Nanobody substitutions against an iron-containing alcohol dehydrogenase from Kandleria vitulina

Target sequence, possibly one domain of the enzyme: MNVYKNPTCFSRWSVRPRWMKHVLSEKTVDRFVKYGVNVFNIDPSLDKMDIANKAIEETYKFFESINIPMHLREVGIDESRIDEMAHHVAINEGLDEAWVPLQEKDISDIFRASL

Starting nanobody (VHH): QVQLQESGGGLVQAGGSLRLSCAASGGDDDFRTEAWFRQAPGKAREFAAGIRIILEYPDYEDSVKGRFTISRDNAKNTMYLQMNSLKPEDTAVYYCAATTDFGDGYTYGEEDFDYWGKGTQVTVSS

Co-folded model of the target and the binder:
Amino acid sequence: MNVYKNPTCFSRWSVRPRWMKHVLSEKTVDRFVKYGVNVFNIDPSLDKMDIANKAIEETYKFFESINIPMHLREVGIDESRIDEMAHHVAINEGLDEAWVPLQEKDISDIFRASL
Amino acid sequence: QVQLQESGGGLVQAGGSLRLSCAASGGDDDFRTEAWFRQAPGKAREFAAGIRIILEYPDYEDSVKGRFTISRDNAKNTMYLQMNSLKPEDTAVYYCAATTDFGDGYTYGEEDFDYWGKGTQVTVSS
Repeated sequence: MNVYKNPTCFSRWSVRPRWMKHVLSEKTVDRFVKYGVNVFNIDPSLDKMDIANKAIEETYKFFESINIPMHLREVGIDESRIDEMAHHVAINEGLDEAWVPLQEKDISDIFRASL
Repeated sequence: QVQLQESGGGLVQAGGSLRLSCAASGGDDDFRTEAWFRQAPGKAREFAAGIRIILEYPDYEDSVKGRFTISRDNAKNTMYLQMNSLKPEDTAVYYCAATTDFGDGYTYGEEDFDYWGKGTQVTVSS
């Protein structure tokens, strides 16, 4: 896959753990706990927020282990492209229909956290 | 070789504040977890505060929650501990510690850390 022709393919994997951190809250924690227990076998008796954060770290660790670039700058994306990319996602994806509805600013914040 | 250097310790009155720094130098190790441990006179060294670096997730020992804030400046490769509302029982040598390992994700044991600073004295007088 040519990263320069399809940067959003790699950017989805690179930004996934930052998206998880962005939407994690007391209201959303149970789904992350279910994910962490079922996928990574994290001890379900631990504090829910700790389970959720560990699950996000395990997701990052897994992507890193299969050589996914974990920072957008590694694939030629810098600050100058963030707003354009966030706008493209906002007009082409169903952000208001997602499990945690997001606005374009949320997407730009997530992309900036992934630089 | 990686070296950790603490600074910011000193003498302060009860109720006061101090900010500790831990600068890393001598290598390009990708730390995943950093922490502050402290050792009061005559006691074992204990965890005080830690941070998961990638996602900037902090954790605190119960006795310091709400008073201490851990943070990191990734550009300077420096961790900070802002200590507010200090009490005489916070008197200790404070050590920064780091590892390239993600660890178990929810506990902070001394044995989990590969790199240690030499410590900085914090003394809180009444």

Numbering is sequential along each chain, with no antibody scheme applied. All structures and changes in binding are computed, and none has been confirmed by measurement.

The starting binder sits on a largely helical surface. In CDR1, Arg32 forms a salt bridge with target Glu64. In CDR2, Arg52, Ile54, Leu55 and Tyr57 spread over target Lys21 and the stretch from Asp50 to Tyr60. In CDR3, Phe102 rests on target Glu57, Tyr60 and Lys61, while Gly103 and Tyr106 meet target Lys54. Each trial modifies the binder and is compared with the reference, the best design so far.

Trial 1. I54F replaces a CDR2 isoleucine that packs against target Tyr60. By the model's reckoning, the variant is a stronger binder than the starting design, and it becomes the reference. Phe54 keeps that contact and also reaches target Pro17, Arg18, Lys21 and Ile56. A backbone hydrogen bond to target Lys21 shifts from binder Leu55 to Phe54. The larger ring probably fills a patch of nonpolar surface that isoleucine only partly covers.

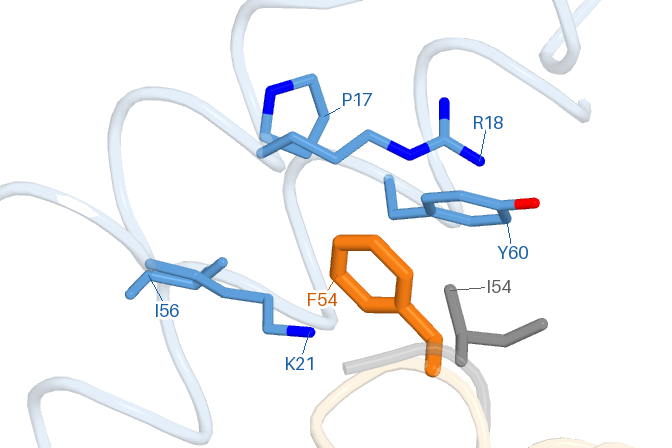
I54F beside target Pro17, Arg18, Lys21, Ile56 and Tyr60, with the old side chain gray, the new one orange and target residues blue. Here and below, any dashes link polar atoms that lie close in one sampled model; a bond that most other predictions lack is treated as absent in the text.

Trial 2. T99V swaps a hydroxyl for a methyl at a CDR3 position with no steady target contact. In the model, it appears to impair binding severely, and it is dropped. No reliable complex emerges. Contacts do not explain this, though the hydroxyl may help shape the loop.

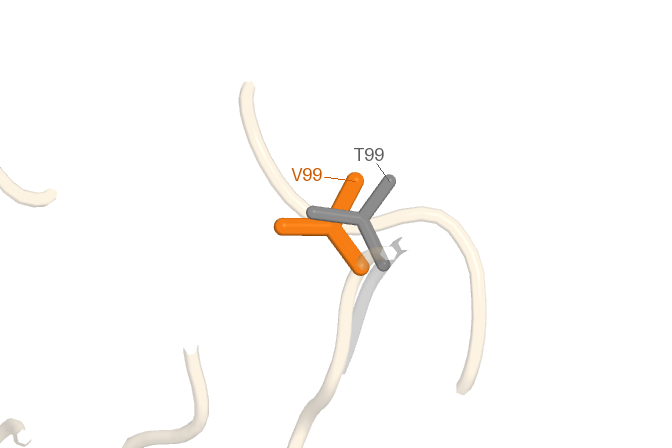
T99V, with no target residue near enough to draw.

Trial 3. R52D and E56D alter CDR2, where Arg52 forms a salt bridge with target Glu57 and Glu56 grazes target Lys21. Calculations indicate that the pair strongly disfavors complex formation, so the reference stands. The variant has no dependable placement. Putting an acid opposite target Glu57 plausibly turns attraction into repulsion, but the shorter side chain at binder position 56 may also contribute.

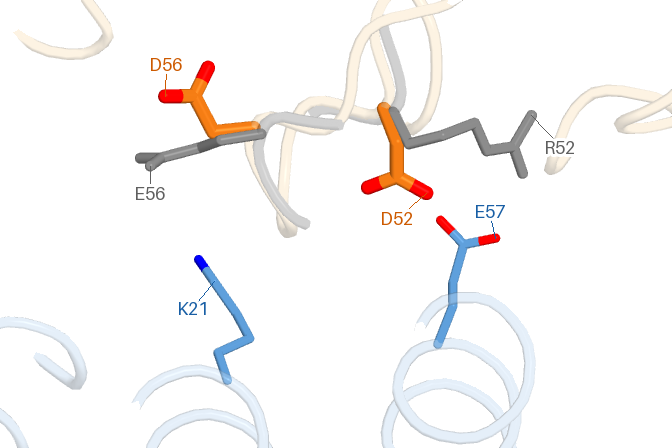
R52D and E56D overlaid on the reference pose, near target Lys21 and Glu57.

Trial 4. F54N and Y57S replace the ring spanning target Pro17, Arg18, Lys21, Ile56 and Tyr60, and a tyrosine that lies on target Asp50 and Asn53 and hydrogen-bonds to Asp50. If tested, the variant is expected to come out far behind the reference, and it is not kept. The model cannot settle on a pose. Small polar side chains probably cover too little surface, although the two losses cannot be separated.

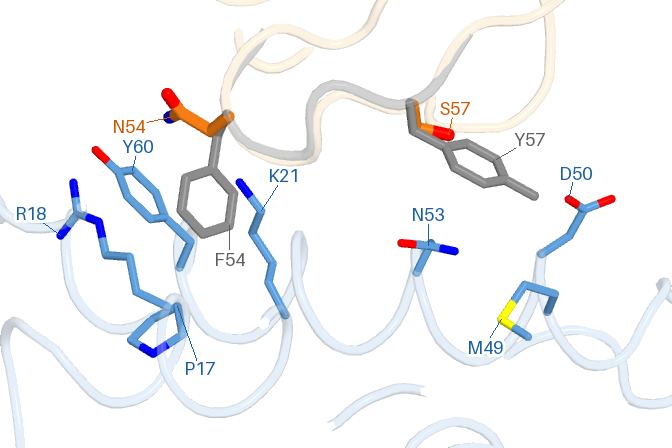
F54N and Y57S overlaid on the reference pose, with target Pro17, Arg18, Lys21, Met49, Asp50, Asn53 and Tyr60.

Trial 5. L55T and G103L change a CDR2 leucine lying against target Lys21, Asn53, Ile56 and Glu57, and a CDR3 glycine that now only brushes target Lys61. The predicted outcome is a more stable complex, and both substitutions enter the reference. Thr55 retains target Ile56 and Glu57, while Leu103 lightly touches target Lys54 and Glu57. Binder Asp104 gains a salt bridge with target Lys61, though it also approaches the like charge of target Glu58. That bridge may account for the gain, but neither substitution can be credited alone.

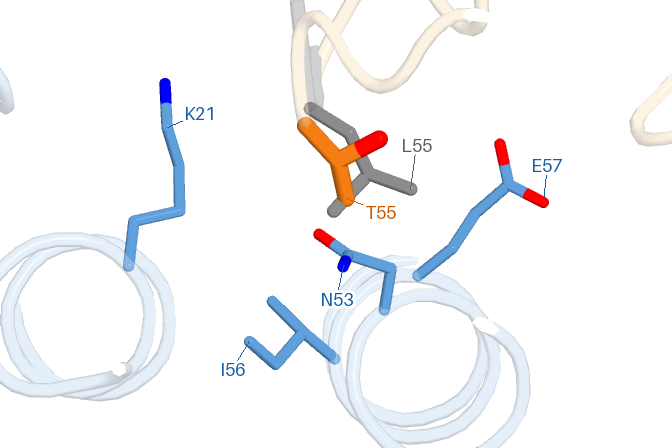
L55T among target Lys21, Asn53, Ile56 and Glu57.

Trial 6. Y57F removes the hydroxyl from a ring that lies on target Met49, Asp50 and Asn53 and hydrogen-bonds to Asp50; F102I replaces the ring on target Glu57, Tyr60 and Lys61. Engineered into the reference, they are predicted to loosen binding greatly, and both are discarded. Phe57 keeps the packing without the hydrogen bond, and Ile102 trades target Tyr60 for Glu58. The salt bridges from binder Arg52 and Asp104 also vanish, suggesting that the disturbance spreads across both loops.

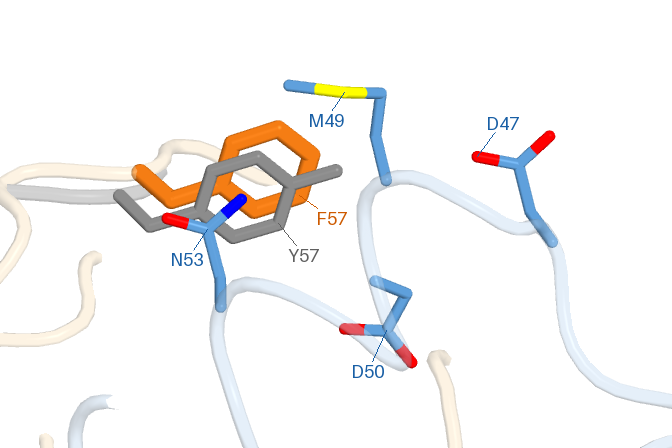
Y57F beside target Asp47, Met49, Asp50 and Asn53.

Trial 7. R32N and F102Y change the arginine paired with target Glu64 and the ring resting on target Glu57, Tyr60 and Lys61. By the model's reckoning, this variant is a much weaker binder than the reference, which stays. No trustworthy pose is found. Asparagine is too short and lacks the charge to replace the salt bridge, a plausible cost, but the added hydroxyl could matter too.

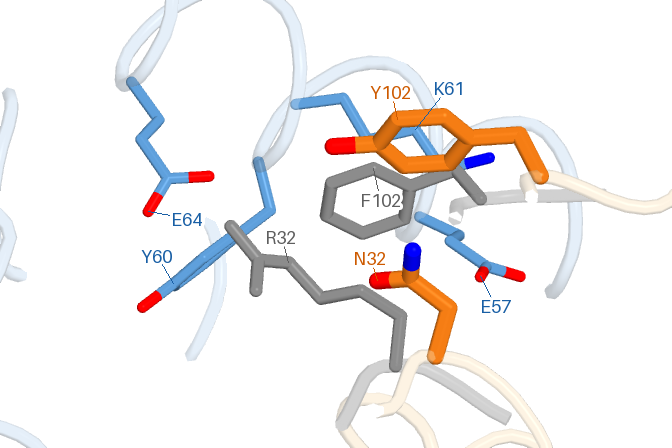
R32N and F102Y near target Glu57, Tyr60, Lys61 and Glu64.

Trial 8. E56I, at the glutamate grazing target Lys21, is combined with F102Y, at the ring on target Glu57, Tyr60 and Lys61. As modeled, the pair appears to impair binding heavily and is set aside. Binder Ile56 makes no steady contact. Tyr102 stays on target Lys61 and hydrogen-bonds to Glu64, but leaves Glu57 and Tyr60. Target Glu57 gains a hydrogen bond from binder Thr55 and loses its salt bridge with binder Arg52. The new hydrogen bonds seemingly cannot repay the lost packing and charge pairing.

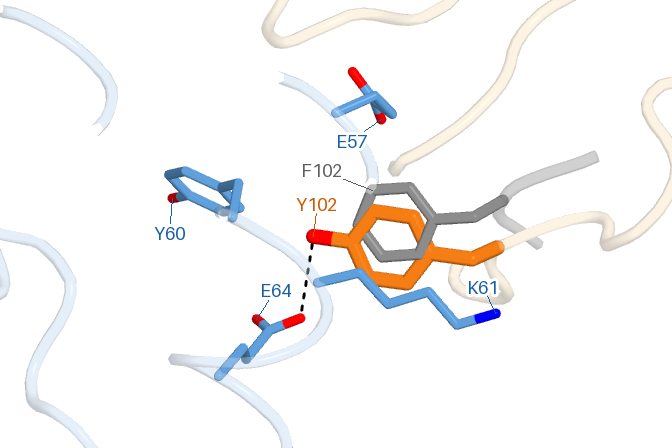
F102Y with target Glu57, Tyr60, Lys61 and Glu64.

Trial 9. L103A trims a leucine that only skims target Lys54 and Glu57. Calculations indicate that it strongly disfavors complex formation, so leucine remains. Ala103 has no lasting target contact, and binder Thr55 comes away from target Glu57. Such light contacts hardly explain so large a change; leucine may help position the loops in this version of the binder.

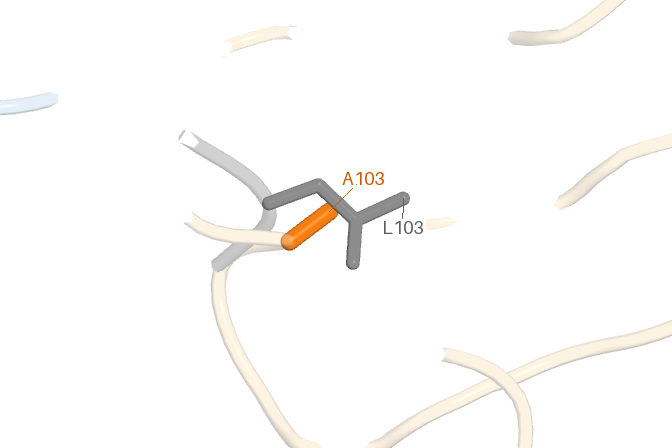
L103A, with no target residue within drawing range.

Trial 10. Y57F again alters the tyrosine bonded to target Asp50, now alongside D104F. Binder Asp104 forms a salt bridge with target Lys61 and a backbone hydrogen bond to Lys54, and lies near target Glu58. If tested, the variant should fall well behind the reference according to the model, and it is not adopted. Its placement is unresolved. Both substitutions remove polar groups with target partners, and either could be responsible.

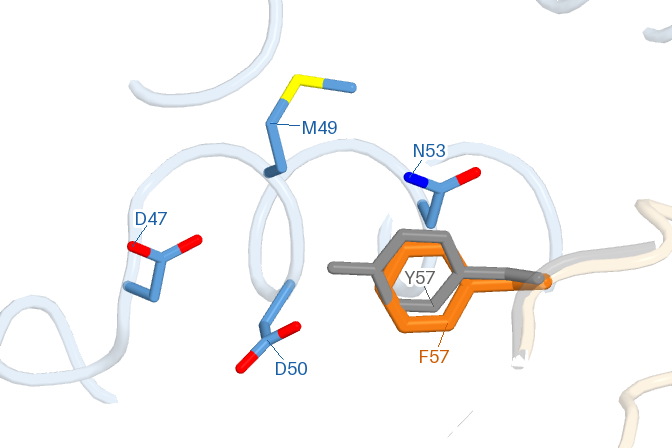
Y57F overlaid on the reference pose, beside target Asp47, Met49, Asp50 and Asn53.

Trial 11. R52Y replaces the arginine paired with target Glu57, and F54I returns the ring between target Pro17 and Tyr60 to isoleucine. The computed outcome is a greatly destabilized complex, leaving the reference as it is. No convincing pose remains. Isoleucine is compatible with a pose in the starting design, so losing the arginine probably adds to the cost seen from giving up the ring.

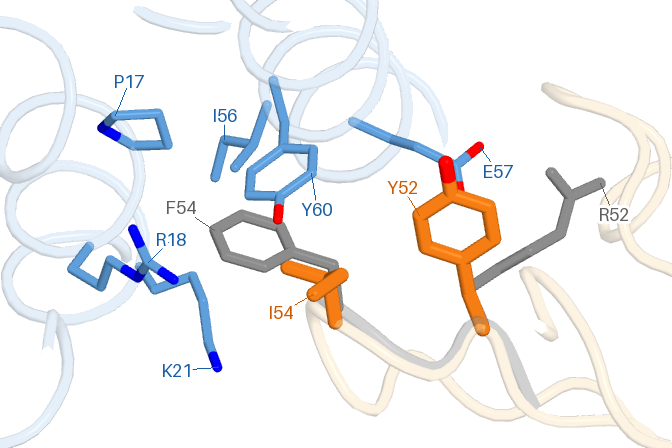
R52Y and F54I overlaid on the reference pose, with target Pro17, Arg18, Lys21, Ile56, Glu57 and Tyr60.

Trial 12. T33A in CDR1 and D101E in CDR3 change residues with no steady target contact. Engineered into the reference, they are predicted to tighten binding, and both are carried forward. Neither new side chain settles on the target. However, binder Tyr106 reaches target Ile42, the backbone hydrogen bond to target Lys54 passes from Asp104 to Leu103, and Asp104 no longer sits close to target Glu58. One or both substitutions may reseat CDR3, adding packing and easing repulsion.

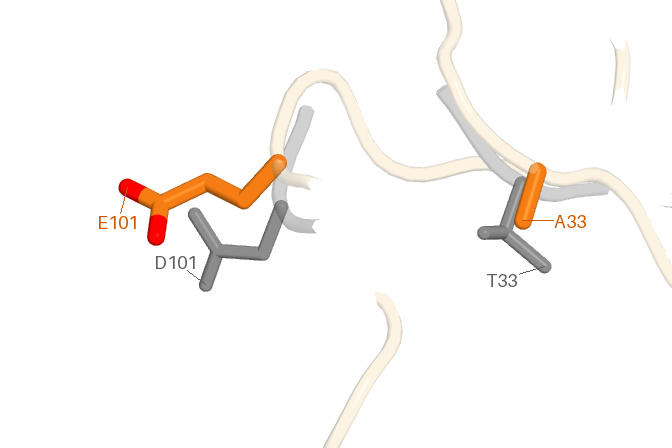
T33A and D101E, with no target residue close enough to show.

Trial 13. D104Y replaces the aspartate paired with target Lys61. By the model's reckoning, the variant is a far weaker binder than the reference, and aspartate is retained. The complex cannot be modeled with confidence. This single substitution suggests that the position needs its negative charge or cannot accommodate a ring, and either reading also fits D104F.

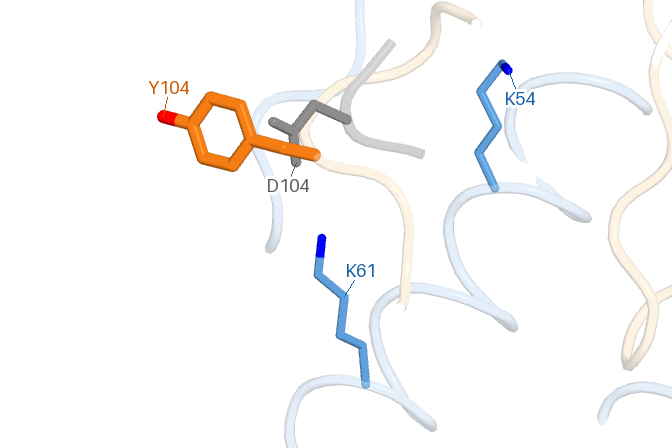
D104Y near target Lys54 and Lys61.

Trial 14. T55L changes the threonine on target Ile56 and Glu57, and Y57D changes the tyrosine covering target Met49, Asp50 and Asn53. The modeled pair appears to impair binding substantially and is not kept. Leu55 adds contact with target Asn53, but binder Asp57 scarcely reaches that residue and loses the hydrogen bonding to Asp50. Binder Tyr106 also leaves target Ile42. Earlier references tolerate Leu55, so the likelier cause is exchanging the ring for an acid near target Asp50.

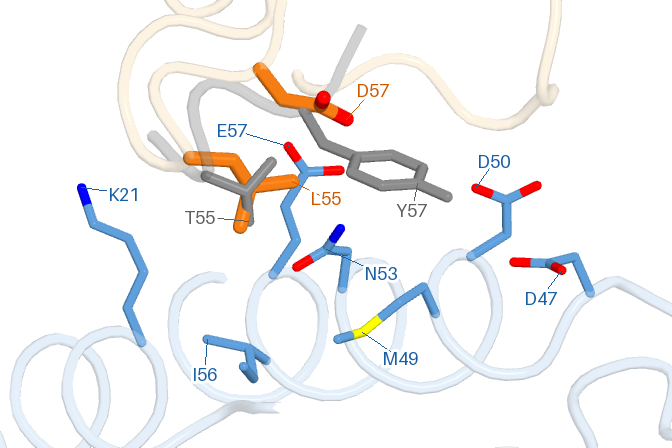
T55L and Y57D with target Lys21, Asp47, Met49, Asp50, Asn53, Ile56 and Glu57.

Trial 15. Y106G removes the CDR3 ring lying against target Ile42, Leu46 and Lys54. Calculations indicate that it markedly disfavors complex formation, and the reference holds. Gly106 only brushes target Lys54, binder Leu103 loses its backbone hydrogen bond there, and binder Asp104 again approaches target Glu58. The ring probably both covers this nonpolar patch and steadies the loop.

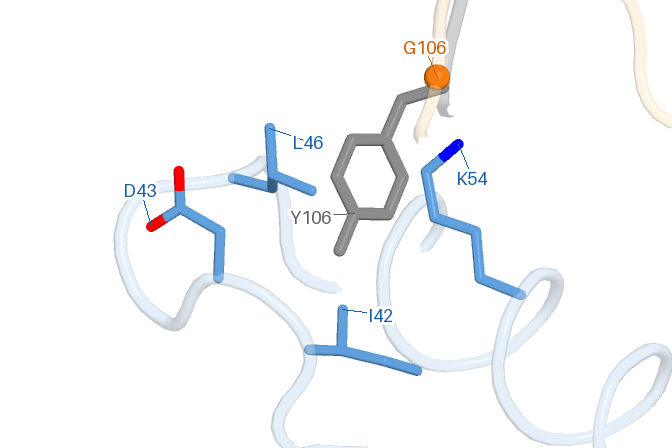
Y106G beside target Ile42, Asp43, Leu46 and Lys54.

Trial 16. F54Y adds a hydroxyl to the ring on target Pro17, Arg18, Ile56 and Tyr60, while F102E replaces the ring on target Glu57, Tyr60 and Lys61. If tested, the variant is predicted to trail the reference by a wide margin, and it is dropped. No credible pose results. Glu102 would sacrifice aromatic packing and bring negative charge near target Glu57, though crowding by the Tyr54 hydroxyl cannot be excluded.

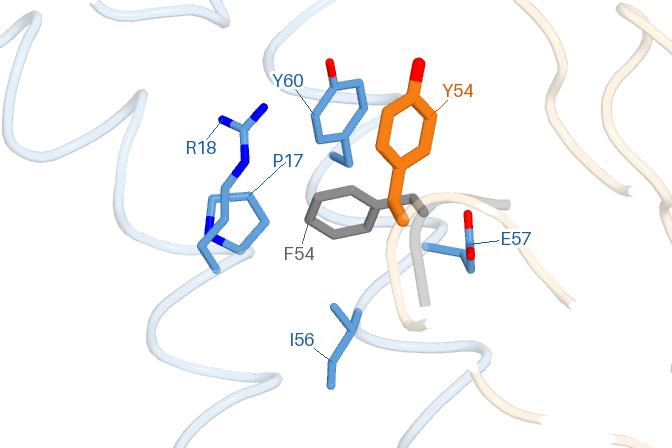
F54Y with target Pro17, Arg18, Ile56, Glu57 and Tyr60.

The best design is the reference from trial 12, carrying T33A, I54F, L55T, D101E and G103L. Its interface is modeled with confidence, and it is predicted to bind far better than the starting nanobody.

Final sequence: QVQLQESGGGLVQAGGSLRLSCAASGGDDDFRAEAWFRQAPGKAREFAAGIRIFTEYPDYEDSVKGRFTISRDNAKNTMYLQMNSLKPEDTAVYYCAATTEFLDGYTYGEEDFDYWGKGTQVTVSS

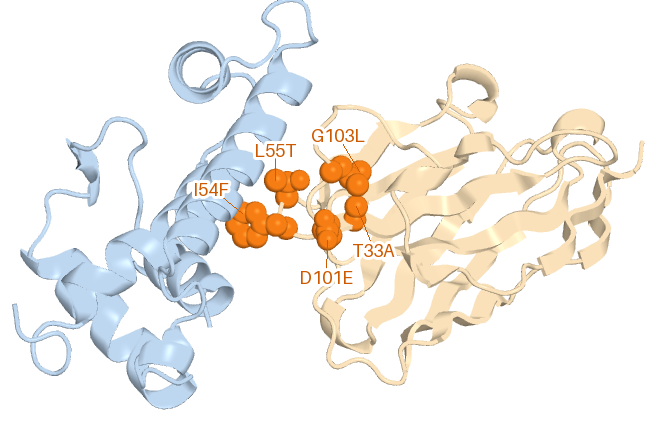
The final complex, with the target pale blue, the binder pale orange and side chains that differ from the start as orange spheres.

Against this target, the predictions favor aromatic side chains framed by complementary charges. Binder Phe54 covers target Pro17, Arg18, Ile56 and Tyr60, and binder Tyr106 covers target Ile42, Leu46 and Lys54; single substitutions support both. Binder Phe102 lies on target Glu57, Tyr60 and Lys61, and binder Tyr57 lies along target Met49, Asp50 and Asn53, hydrogen-bonding to Asp50. The evidence for these two comes only from paired substitutions.

The favored charges are binder Arg32 opposite target Glu64, Arg52 opposite target Glu57, Glu56 opposite target Lys21, and Asp104 opposite target Lys61, of which only Asp104 is changed alone. Away from the main contacts, the predictions prefer Leu103 to alanine and Thr99 to valine, and they favor Ala33 with Glu101, perhaps through loop shape. They argue against shrinking the aromatic residues, replacing charged partners with neutral side chains, and placing acids near target Asp50 or Glu57.